Mutating an antibody Fv against an Orbilia ACB domain-containing protein

The target was an ACB domain-containing protein from Orbilia: MPPTKPTPFTLATITAIKHLTPKIESNPDPLQSIRDSTSLYGLYMQATIGDYRRPFPTNPDIYERTAWLKWMSHKGMSQAEAQKQYVEMVSRLMAEYGVED

The starting Fv, numbered sequentially along each chain, was: VH: QITLKESGPTLVKPTQTLTLTCTFSGFALDESGVGISWIRQPPGKALEWLASIELYGVKYNNPSLKSRLTVTKDTSKNQVVLTMTNMDPVDTATYYCARAAIDSSNVYYFDVWGQGTLVTVSS VL: DIQMTQSPSSLSTSVGDRVTITCRASQGIEDDLAWYQQKPGKAPKLLIYAASTLQSGVASRFSGSGSGTDFTFTISSLQPEDVATYFCQQNYNFRFTFGQGTKLEIK

Predicted complex (target, then binder):
Amino acid sequence: MPPTKPTPFTLATITAIKHLTPKIESNPDPLQSIRDSTSLYGLYMQATIGDYRRPFPTNPDIYERTAWLKWMSHKGMSQAEAQKQYVEMVSRLMAEYGVED
Amino acid sequence: QITLKESGPTLVKPTQTLTLTCTFSGFALDESGVGISWIRQPPGKALEWLASIELYGVKYNNPSLKSRLTVTKDTSKNQVVLTMTNMDPVDTATYYCARAAIDSSNVYYFDVWGQGTLVTVSS
Amino acid sequence: DIQMTQSPSSLSTSVGDRVTITCRASQGIEDDLAWYQQKPGKAPKLLIYAASTLQSGVASRFSGSGSGTDFTFTISSLQPEDVATYFCQQNYNFRFTFGQGTKLEIK
């Protein structure tokens, strides 16, 4: 008997990739698109991998720099707390972008 | 079974733009900790990493080539597309796409590779 | 960027011999190093990651060691099917670079 249901984090991840990310990528404001994409990325990496421990990449473009700064900003946050914040961020961005479940 | 396959032109002229598509199966970009990377190998020479794209469209580019590269994804089609502008004969190489994975120690590795496609840049 | 230097550039030895290939990073990369095997006309195959972790399905005669700047790849007893070029690759800083390769042949 597999009574296990997907966690809220797993559901939010599936939803974000399938329905939210395309809306973020098509945002006509490129700075907002970068901020929203990299914010999701930072929490996702903290939630799945944990603390960023690599050196800052040489010669990063603005997208790379923003993505890694977002991840690094969560250093010390537990993976459980990052999962919670990720779920909350997905919900907020779905409302902002008008995404339906 | 996880597979990746590169498709696109095998011959381009100098100054033209190369567009290659990586089609993959047996996994999706919506899985934790995976991405697609493009790596090339000039005949008889070392492998050179070009670019990577991850789950949320976060991209990493080889700084020496970044002005020439664009990587995009379509997760519903299990495809990643590489575009490289202003091709030159020195860009003649076999182009691979590979699955990039990251473990809990932040170690990235390319665990599954496509067969590769030879792209010749010649007048 | 982080340069990876392999030695030797080529090696010819006998079936059953122990093979050692080294890789040196231009700066410390902790254990963020992988080893690949590439046969002529084929794509690379991942053998070892995190300096010493053997990839699933890879023969136990392959091993890796090292940390920091100096890394070693070993084949404990060379088999005929191990004729290939071997590459190290660092993954420390999202600017992935490969060694020049070591071509391994059988006498």

All structures and binding outcomes here are computed predictions, with no laboratory measurements behind them.

The first variant, VH S32G + Y60F, was superior to the starting design by the score and became the parent. In CDR-H2, Y60 had hydrogen-bonded to target Y41 and rested against target W68. Phenylalanine, lacking the hydroxyl, gave up that bond but kept W68 and added packing on target E64. In CDR-H1, S32 had only grazed target Y44 and T48, and glycine made no lasting contact. A salt bridge also formed between VH K66 and target D61. Either mutation could have supplied the gain.

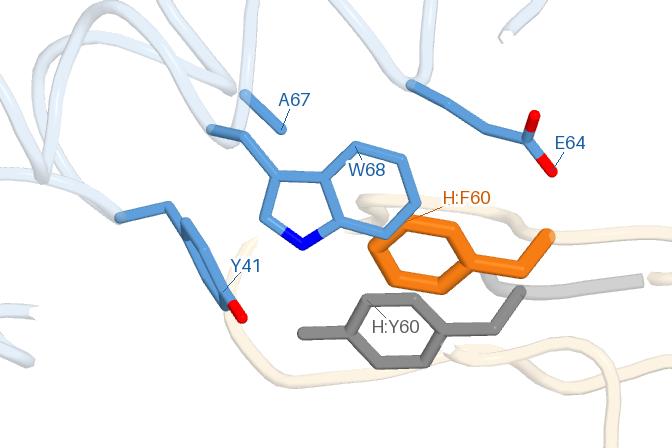
VH Y60F is shown with the old side chain in gray, the new one in orange, and target Y41, E64, A67 and W68 in blue. Here and below, any dashes link polar atoms that lie close in one sampled model; only those that persist from model to model count as bonds in the text.

VL E30I was predicted to weaken binding and was dropped. Neither side chain at this CDR-L1 position touched the target consistently, and nearby VL D32 gained a salt bridge to target R54, so the contacts did not explain the loss. Removing negative charge near that arginine may have been unfavorable.

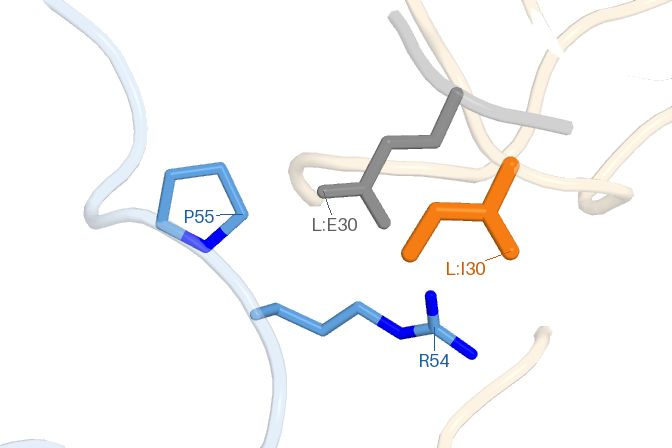
VL E30I is shown with target R54 and P55.

With VH L55Y + Y108F, the score was essentially unchanged, and the parent stayed. In CDR-H2, L55 had lain against target I17 and Y44, whereas tyrosine kept only I17. In CDR-H3, the ring at 108 switched from target R54 to M45. VH K73 gained a hydrogen bond to target T21, while VH N106 lost its bond to the target R53 backbone and its contact with W71. Gains and losses may have cancelled.

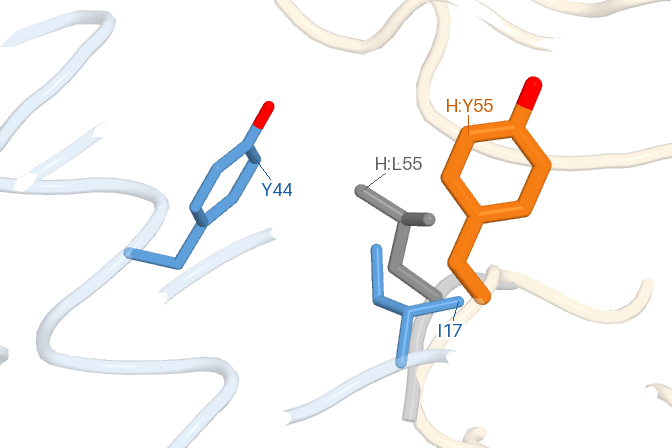
VH L55Y is shown with target I17 and Y44.

VH N106E was inferior by the score and was not kept. This CDR-H3 asparagine had hydrogen-bonded to the backbone of target loop residues D51 and R53 while nestling against Y52, R53, R54 and W71. Glutamate exchanged all that for contact with target I49 and a salt bridge to R53. An amide can donate hydrogen bonds to backbone carbonyls and a carboxylate cannot, which probably mattered more than the new charge pair.

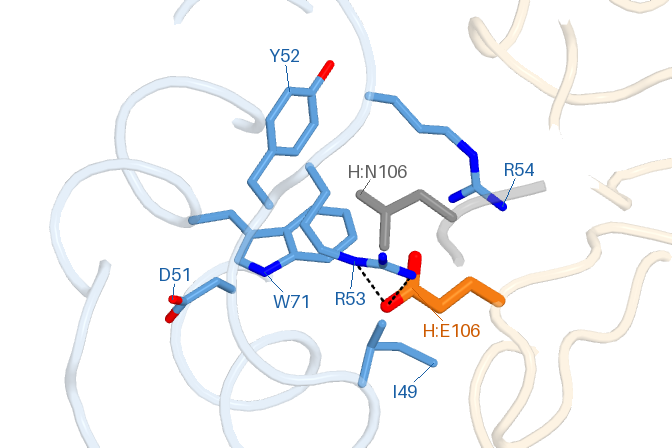
VH N106E is shown with target I49, D51, Y52, R53, R54 and W71.

VH Y56F was predicted to strengthen binding and was carried forward. The CDR-H2 tyrosine had sat among the target's helical residues L40, Y41, Y44 and Y86, with a hydrogen bond to Y86. Phenylalanine lost the bond, kept all four neighbors and added target S37. A buried hydroxyl must repay the cost of leaving water, and in this largely aromatic pocket the bond may not have done so.

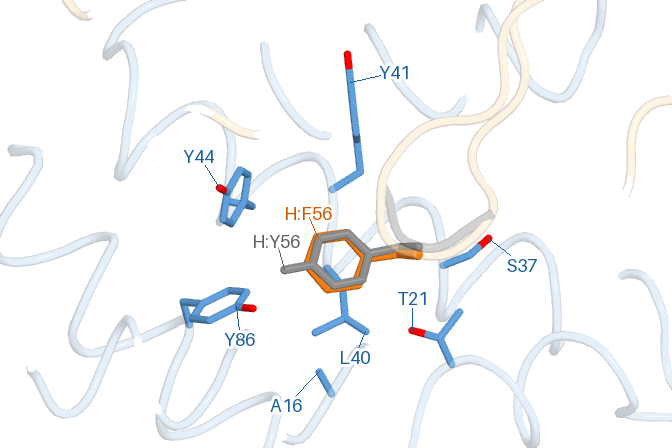
VH Y56F is shown with target residues including S37, L40, Y41, Y44 and Y86.

The variant VH L55A + VL F94L was far inferior by the score and was discarded. Alanine at VH 55 touched target Y41 but no longer reached I17 or Y44, and framework residue VH T75 also lost I17. In CDR-L3, leucine retained the phenylalanine's contacts with target R54 and W68 but lost P57. Both side chains had shrunk, so reduced nonpolar packing was a plausible cause, though their shares could not be separated.

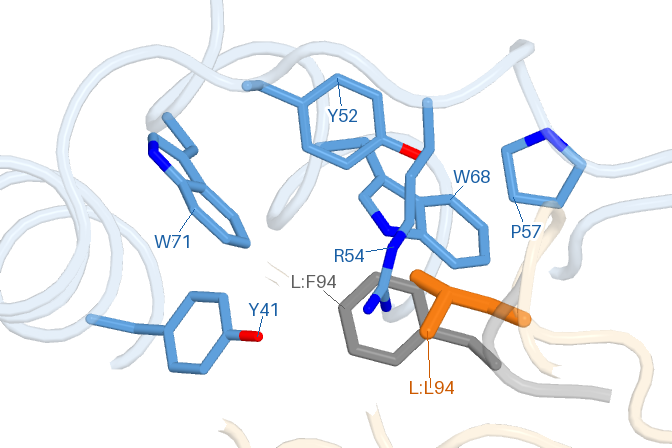
VL F94L is shown with target Y41, Y52, R54, P57, W68 and W71.

Predicted binding strengthened with VH D30S + G33A, which became the parent. Both positions lay in CDR-H1. D30 had brushed target Y44, and serine had no stable partner; G33 had made a backbone hydrogen bond to Y44, which alanine only skimmed. These local changes offered little explanation. Farther away, VL E30 gained a salt bridge to target R54 and the VH S105 backbone bond moved from target R53 to R54, although two other R54 interactions were lost. The benefit may have been indirect.

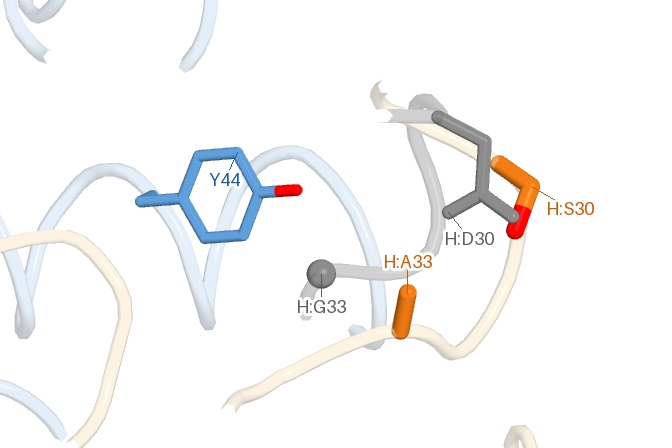
VH D30S + G33A is shown with target Y44.

VH Y108W + VH Y109G + VL F94G was superior by the score, and all three mutations were kept. In CDR-H3, Y108 had made only glancing contact with target Y41, M45 and W71, while the larger tryptophan settled against M45. VH 109 had no persistent contact before or after. VL F94 by now merely grazed target Y41, so glycine gave up little there. Indole packing against methionine could explain the gain, but so could removing two bulky, little-used rings.

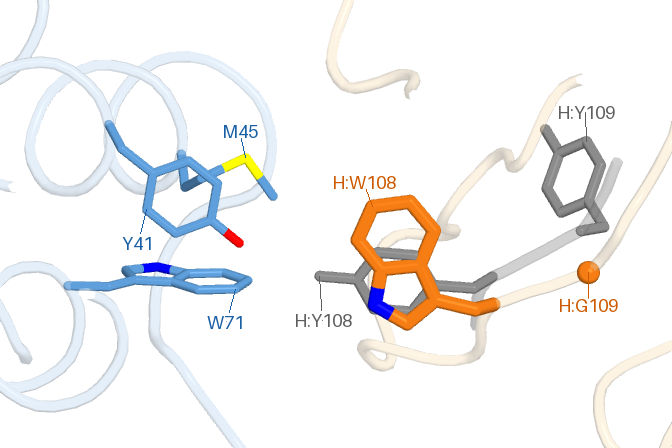
VH Y108W + Y109G is shown with target Y41, M45 and W71.

VH L55M was predicted to strengthen binding and gave the next parent. Methionine preserved leucine's packing against target I17 and Y44 and extended to T13, while neighboring VH F56 regained contact with target S37. The longer, unbranched and flexible side chain seemed able to follow this helical surface farther than leucine could.

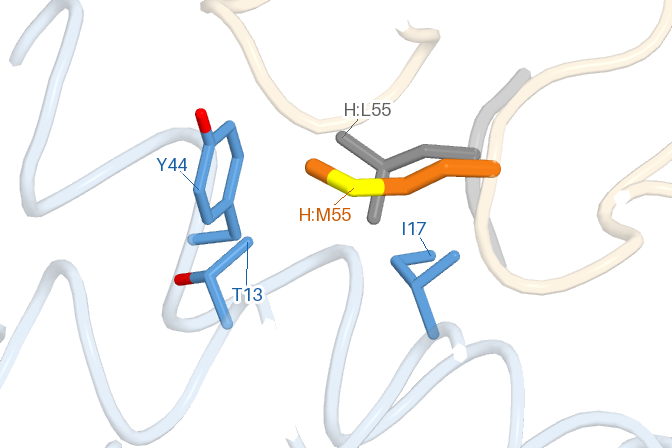
VH L55M is shown with target T13, I17 and Y44.

By the score, VH M55I was inferior, so methionine stayed. Isoleucine still met target I17 and Y44 but fell short of T13. VH F56 also lost target S37, and VH K59 lost target Y63. Isoleucine is hydrophobic too, but shorter and branched near the backbone, which suggested that reach and shape mattered here.

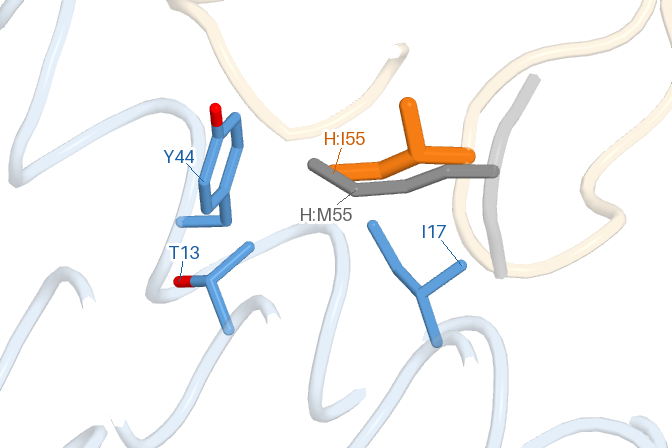
VH M55I is shown with target T13, I17 and Y44.

VH M55Y was predicted to weaken binding greatly and was rejected. Tyrosine held on to target I17 alone, losing T13 and Y44. Other contacts went too, including VH F60 with target Y41 and the bond from VH N106 to the target D51 backbone. A rigid ring probably could not follow methionine's path. Tyrosine had looked neutral earlier, but that comparison was against leucine and included a second mutation.

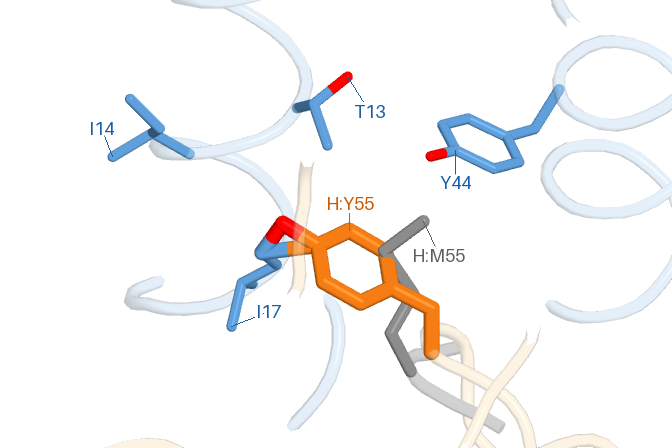
VH M55Y is shown with target T13, I14, I17 and Y44.

The reversion VH F60Y was inferior by the score, and F60 remained. Phenylalanine had been lying against target Y41 and E64; tyrosine kept E64 and replaced the Y41 packing with a hydrogen bond. This isolated a preference for phenylalanine, at least in this parent. As at VH 56, the hydroxyl may have cost more to bury than its bond returned.

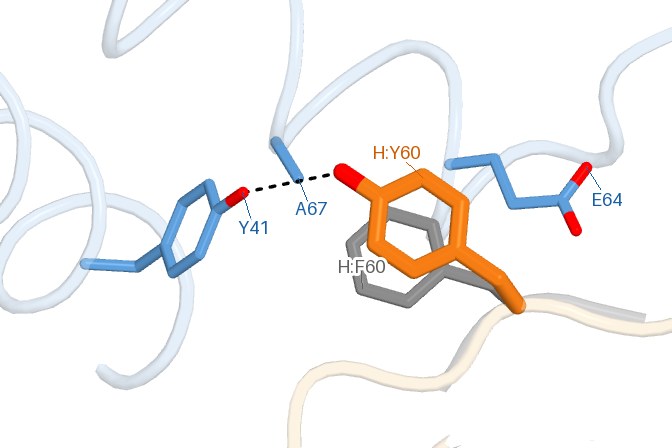
VH F60Y is shown with target Y41, E64 and A67.

Weaker binding was predicted for VH G32N + E54H, and neither mutation was kept. In this parent the G32 backbone hydrogen-bonded to target Y44, which asparagine hardly reached. In CDR-H2, histidine leaned on target Y41 as glutamate had, but VH M55 lost target T13 and VH K59 lost target Y63. Either the loss of glycine's backbone freedom or the replacement of the acid could have unsettled these loops.

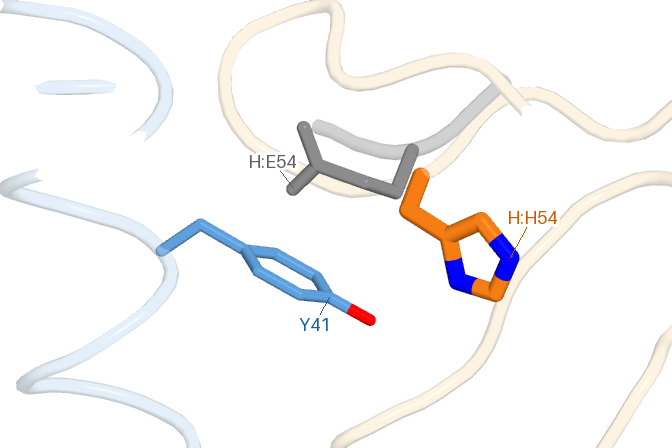
VH E54H is shown with target Y41.

VH N106D + VL R95K came out far inferior by the score and was set aside. Aspartate, though close to asparagine in shape, lost the bonds to the target D51 and R53 backbone and kept no steady contact. In CDR-L3, lysine preserved arginine's hydrogen bond to the target T58 backbone but lost its salt bridge to E64. The result fitted the earlier failure of an acid at VH 106, though both mutations may have contributed.

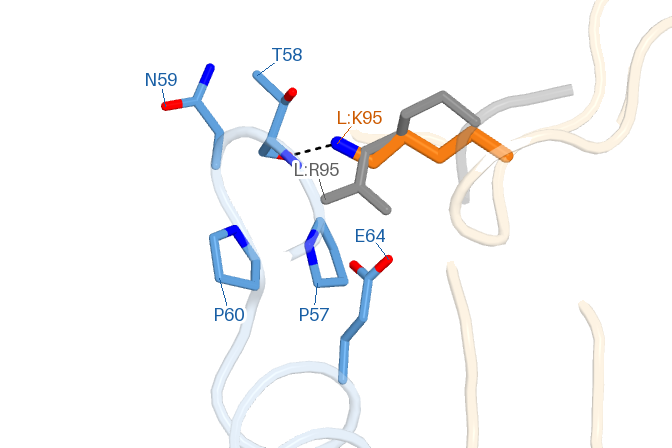
VL R95K is shown with target P57, T58, N59, P60 and E64.

VL Y92F left predicted binding about the same, and the parent was retained. Both rings at this CDR-L3 position rested on target loop residues R54 and P55. The ring apparently did the work, with the hydroxyl neither helping nor hindering much.

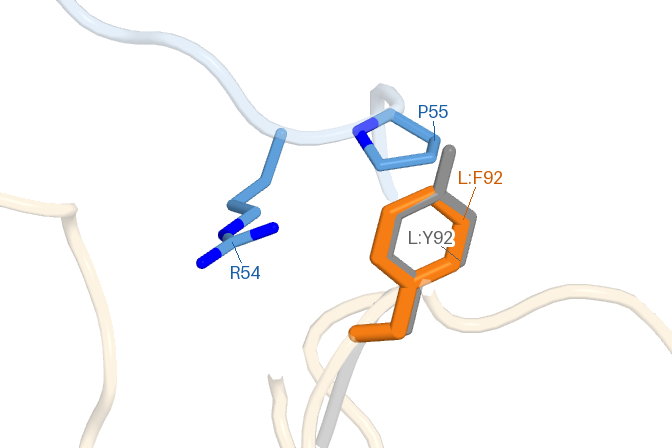
VL Y92F is shown with target R54 and P55.

VH E54L was predicted to weaken binding sharply and was not adopted. Leucine touched target Y41 just as glutamate had, so the direct contact did not account for the drop. Along CDR-H2, however, VH M55, V58 and K59 lost target T13, S37 and Y63, respectively. Two of those losses had also accompanied histidine at 54, hinting that glutamate helped position the loop.

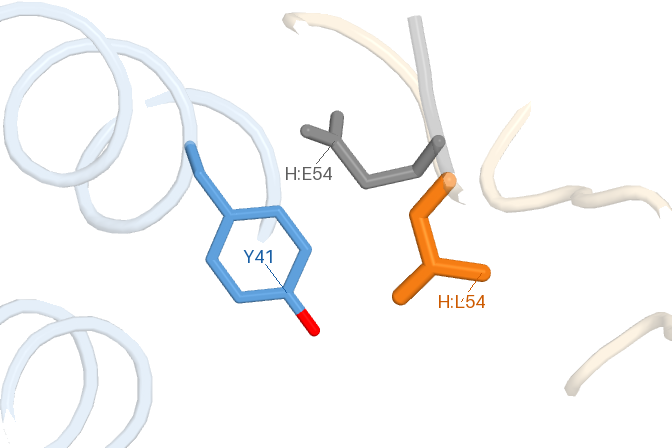
VH E54L is shown with target Y41.

VH A33L + M55L + N106Q was inferior by the score, leaving the parent in place. A33 had come to rest on target M45 and I49; leucine kept I49 and exchanged M45 for Y44 and T48. Leucine at VH 55 lost target T13, and VH W108 lost target M45. Glutamine at VH 106 preserved the bonds to the target D51 and R53 backbone, as an amide can, while its packing moved off R54 and onto I49 and Y52. Undoing the favorable L55M probably contributed, but the other two mutations could not be judged individually.

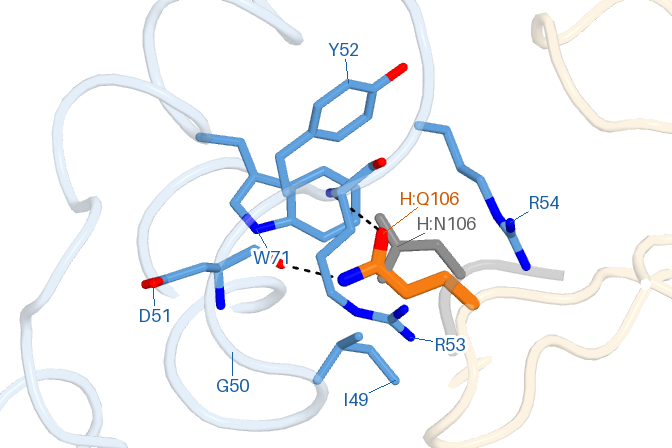
VH N106Q is shown with target I49, G50, D51, Y52, R53, R54 and W71.

The best design overall was the parent established by VH L55M. It carried VH D30S + S32G + G33A + L55M + Y56F + Y60F + Y108W + Y109G together with VL F94G, was far superior to the start by the score, and had a confidently predicted interface.

Its sequence was: VH: QITLKESGPTLVKPTQTLTLTCTFSGFALSEGAVGISWIRQPPGKALEWLASIEMFGVKFNNPSLKSRLTVTKDTSKNQVVLTMTNMDPVDTATYYCARAAIDSSNVWGFDVWGQGTLVTVSS VL: DIQMTQSPSSLSTSVGDRVTITCRASQGIEDDLAWYQQKPGKAPKLLIYAASTLQSGVASRFSGSGSGTDFTFTISSLQPEDVATYFCQQNYNGRFTFGQGTKLEIK

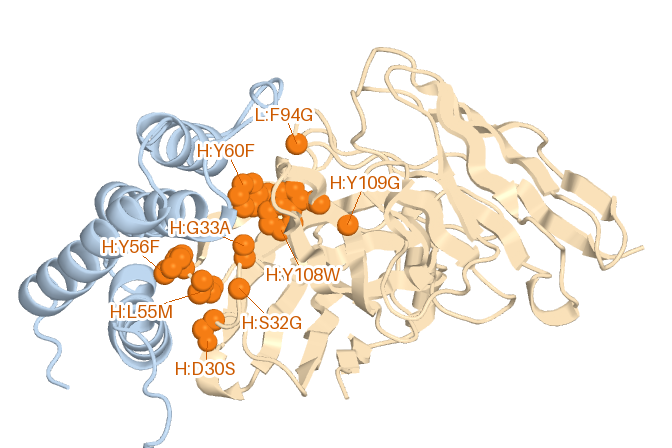
The whole final complex is shown with the target in pale blue, the binder in pale orange, and side chains that differ from the start as orange spheres.

Against this target's helices, the predictions favored well-fitted nonpolar side chains from CDR-H2. Methionine at VH 55 spanned target T13, I17 and Y44, and did better than branched or aromatic alternatives. Phenylalanine was preferred to tyrosine both at VH 56, in the pocket around target L40, Y41, Y44 and Y86, and at VH 60, against target Y41 and E64. Glutamate, however, was strongly preferred to leucine at VH 54. VH A33, I102 and W108 covered the patch at target M45 and I49, although W108 and the small CDR-H1 residues were only tested in combinations, and I102 was never varied.

Along the target's loop, the predictions favored an amide at VH 106 to bond with the D51 and R53 backbone. The best model also placed acidic VL E30, D31 and D32 around target R54, either aromatic ring served at VL 92, and VL R95 bridged target T58 and E64. The changes to avoid, by these predictions, were an acid at VH 106, loss of the acid at VH 54 or VL 30, and a hydroxyl at VH 56 or 60, even when it offered a hydrogen bond.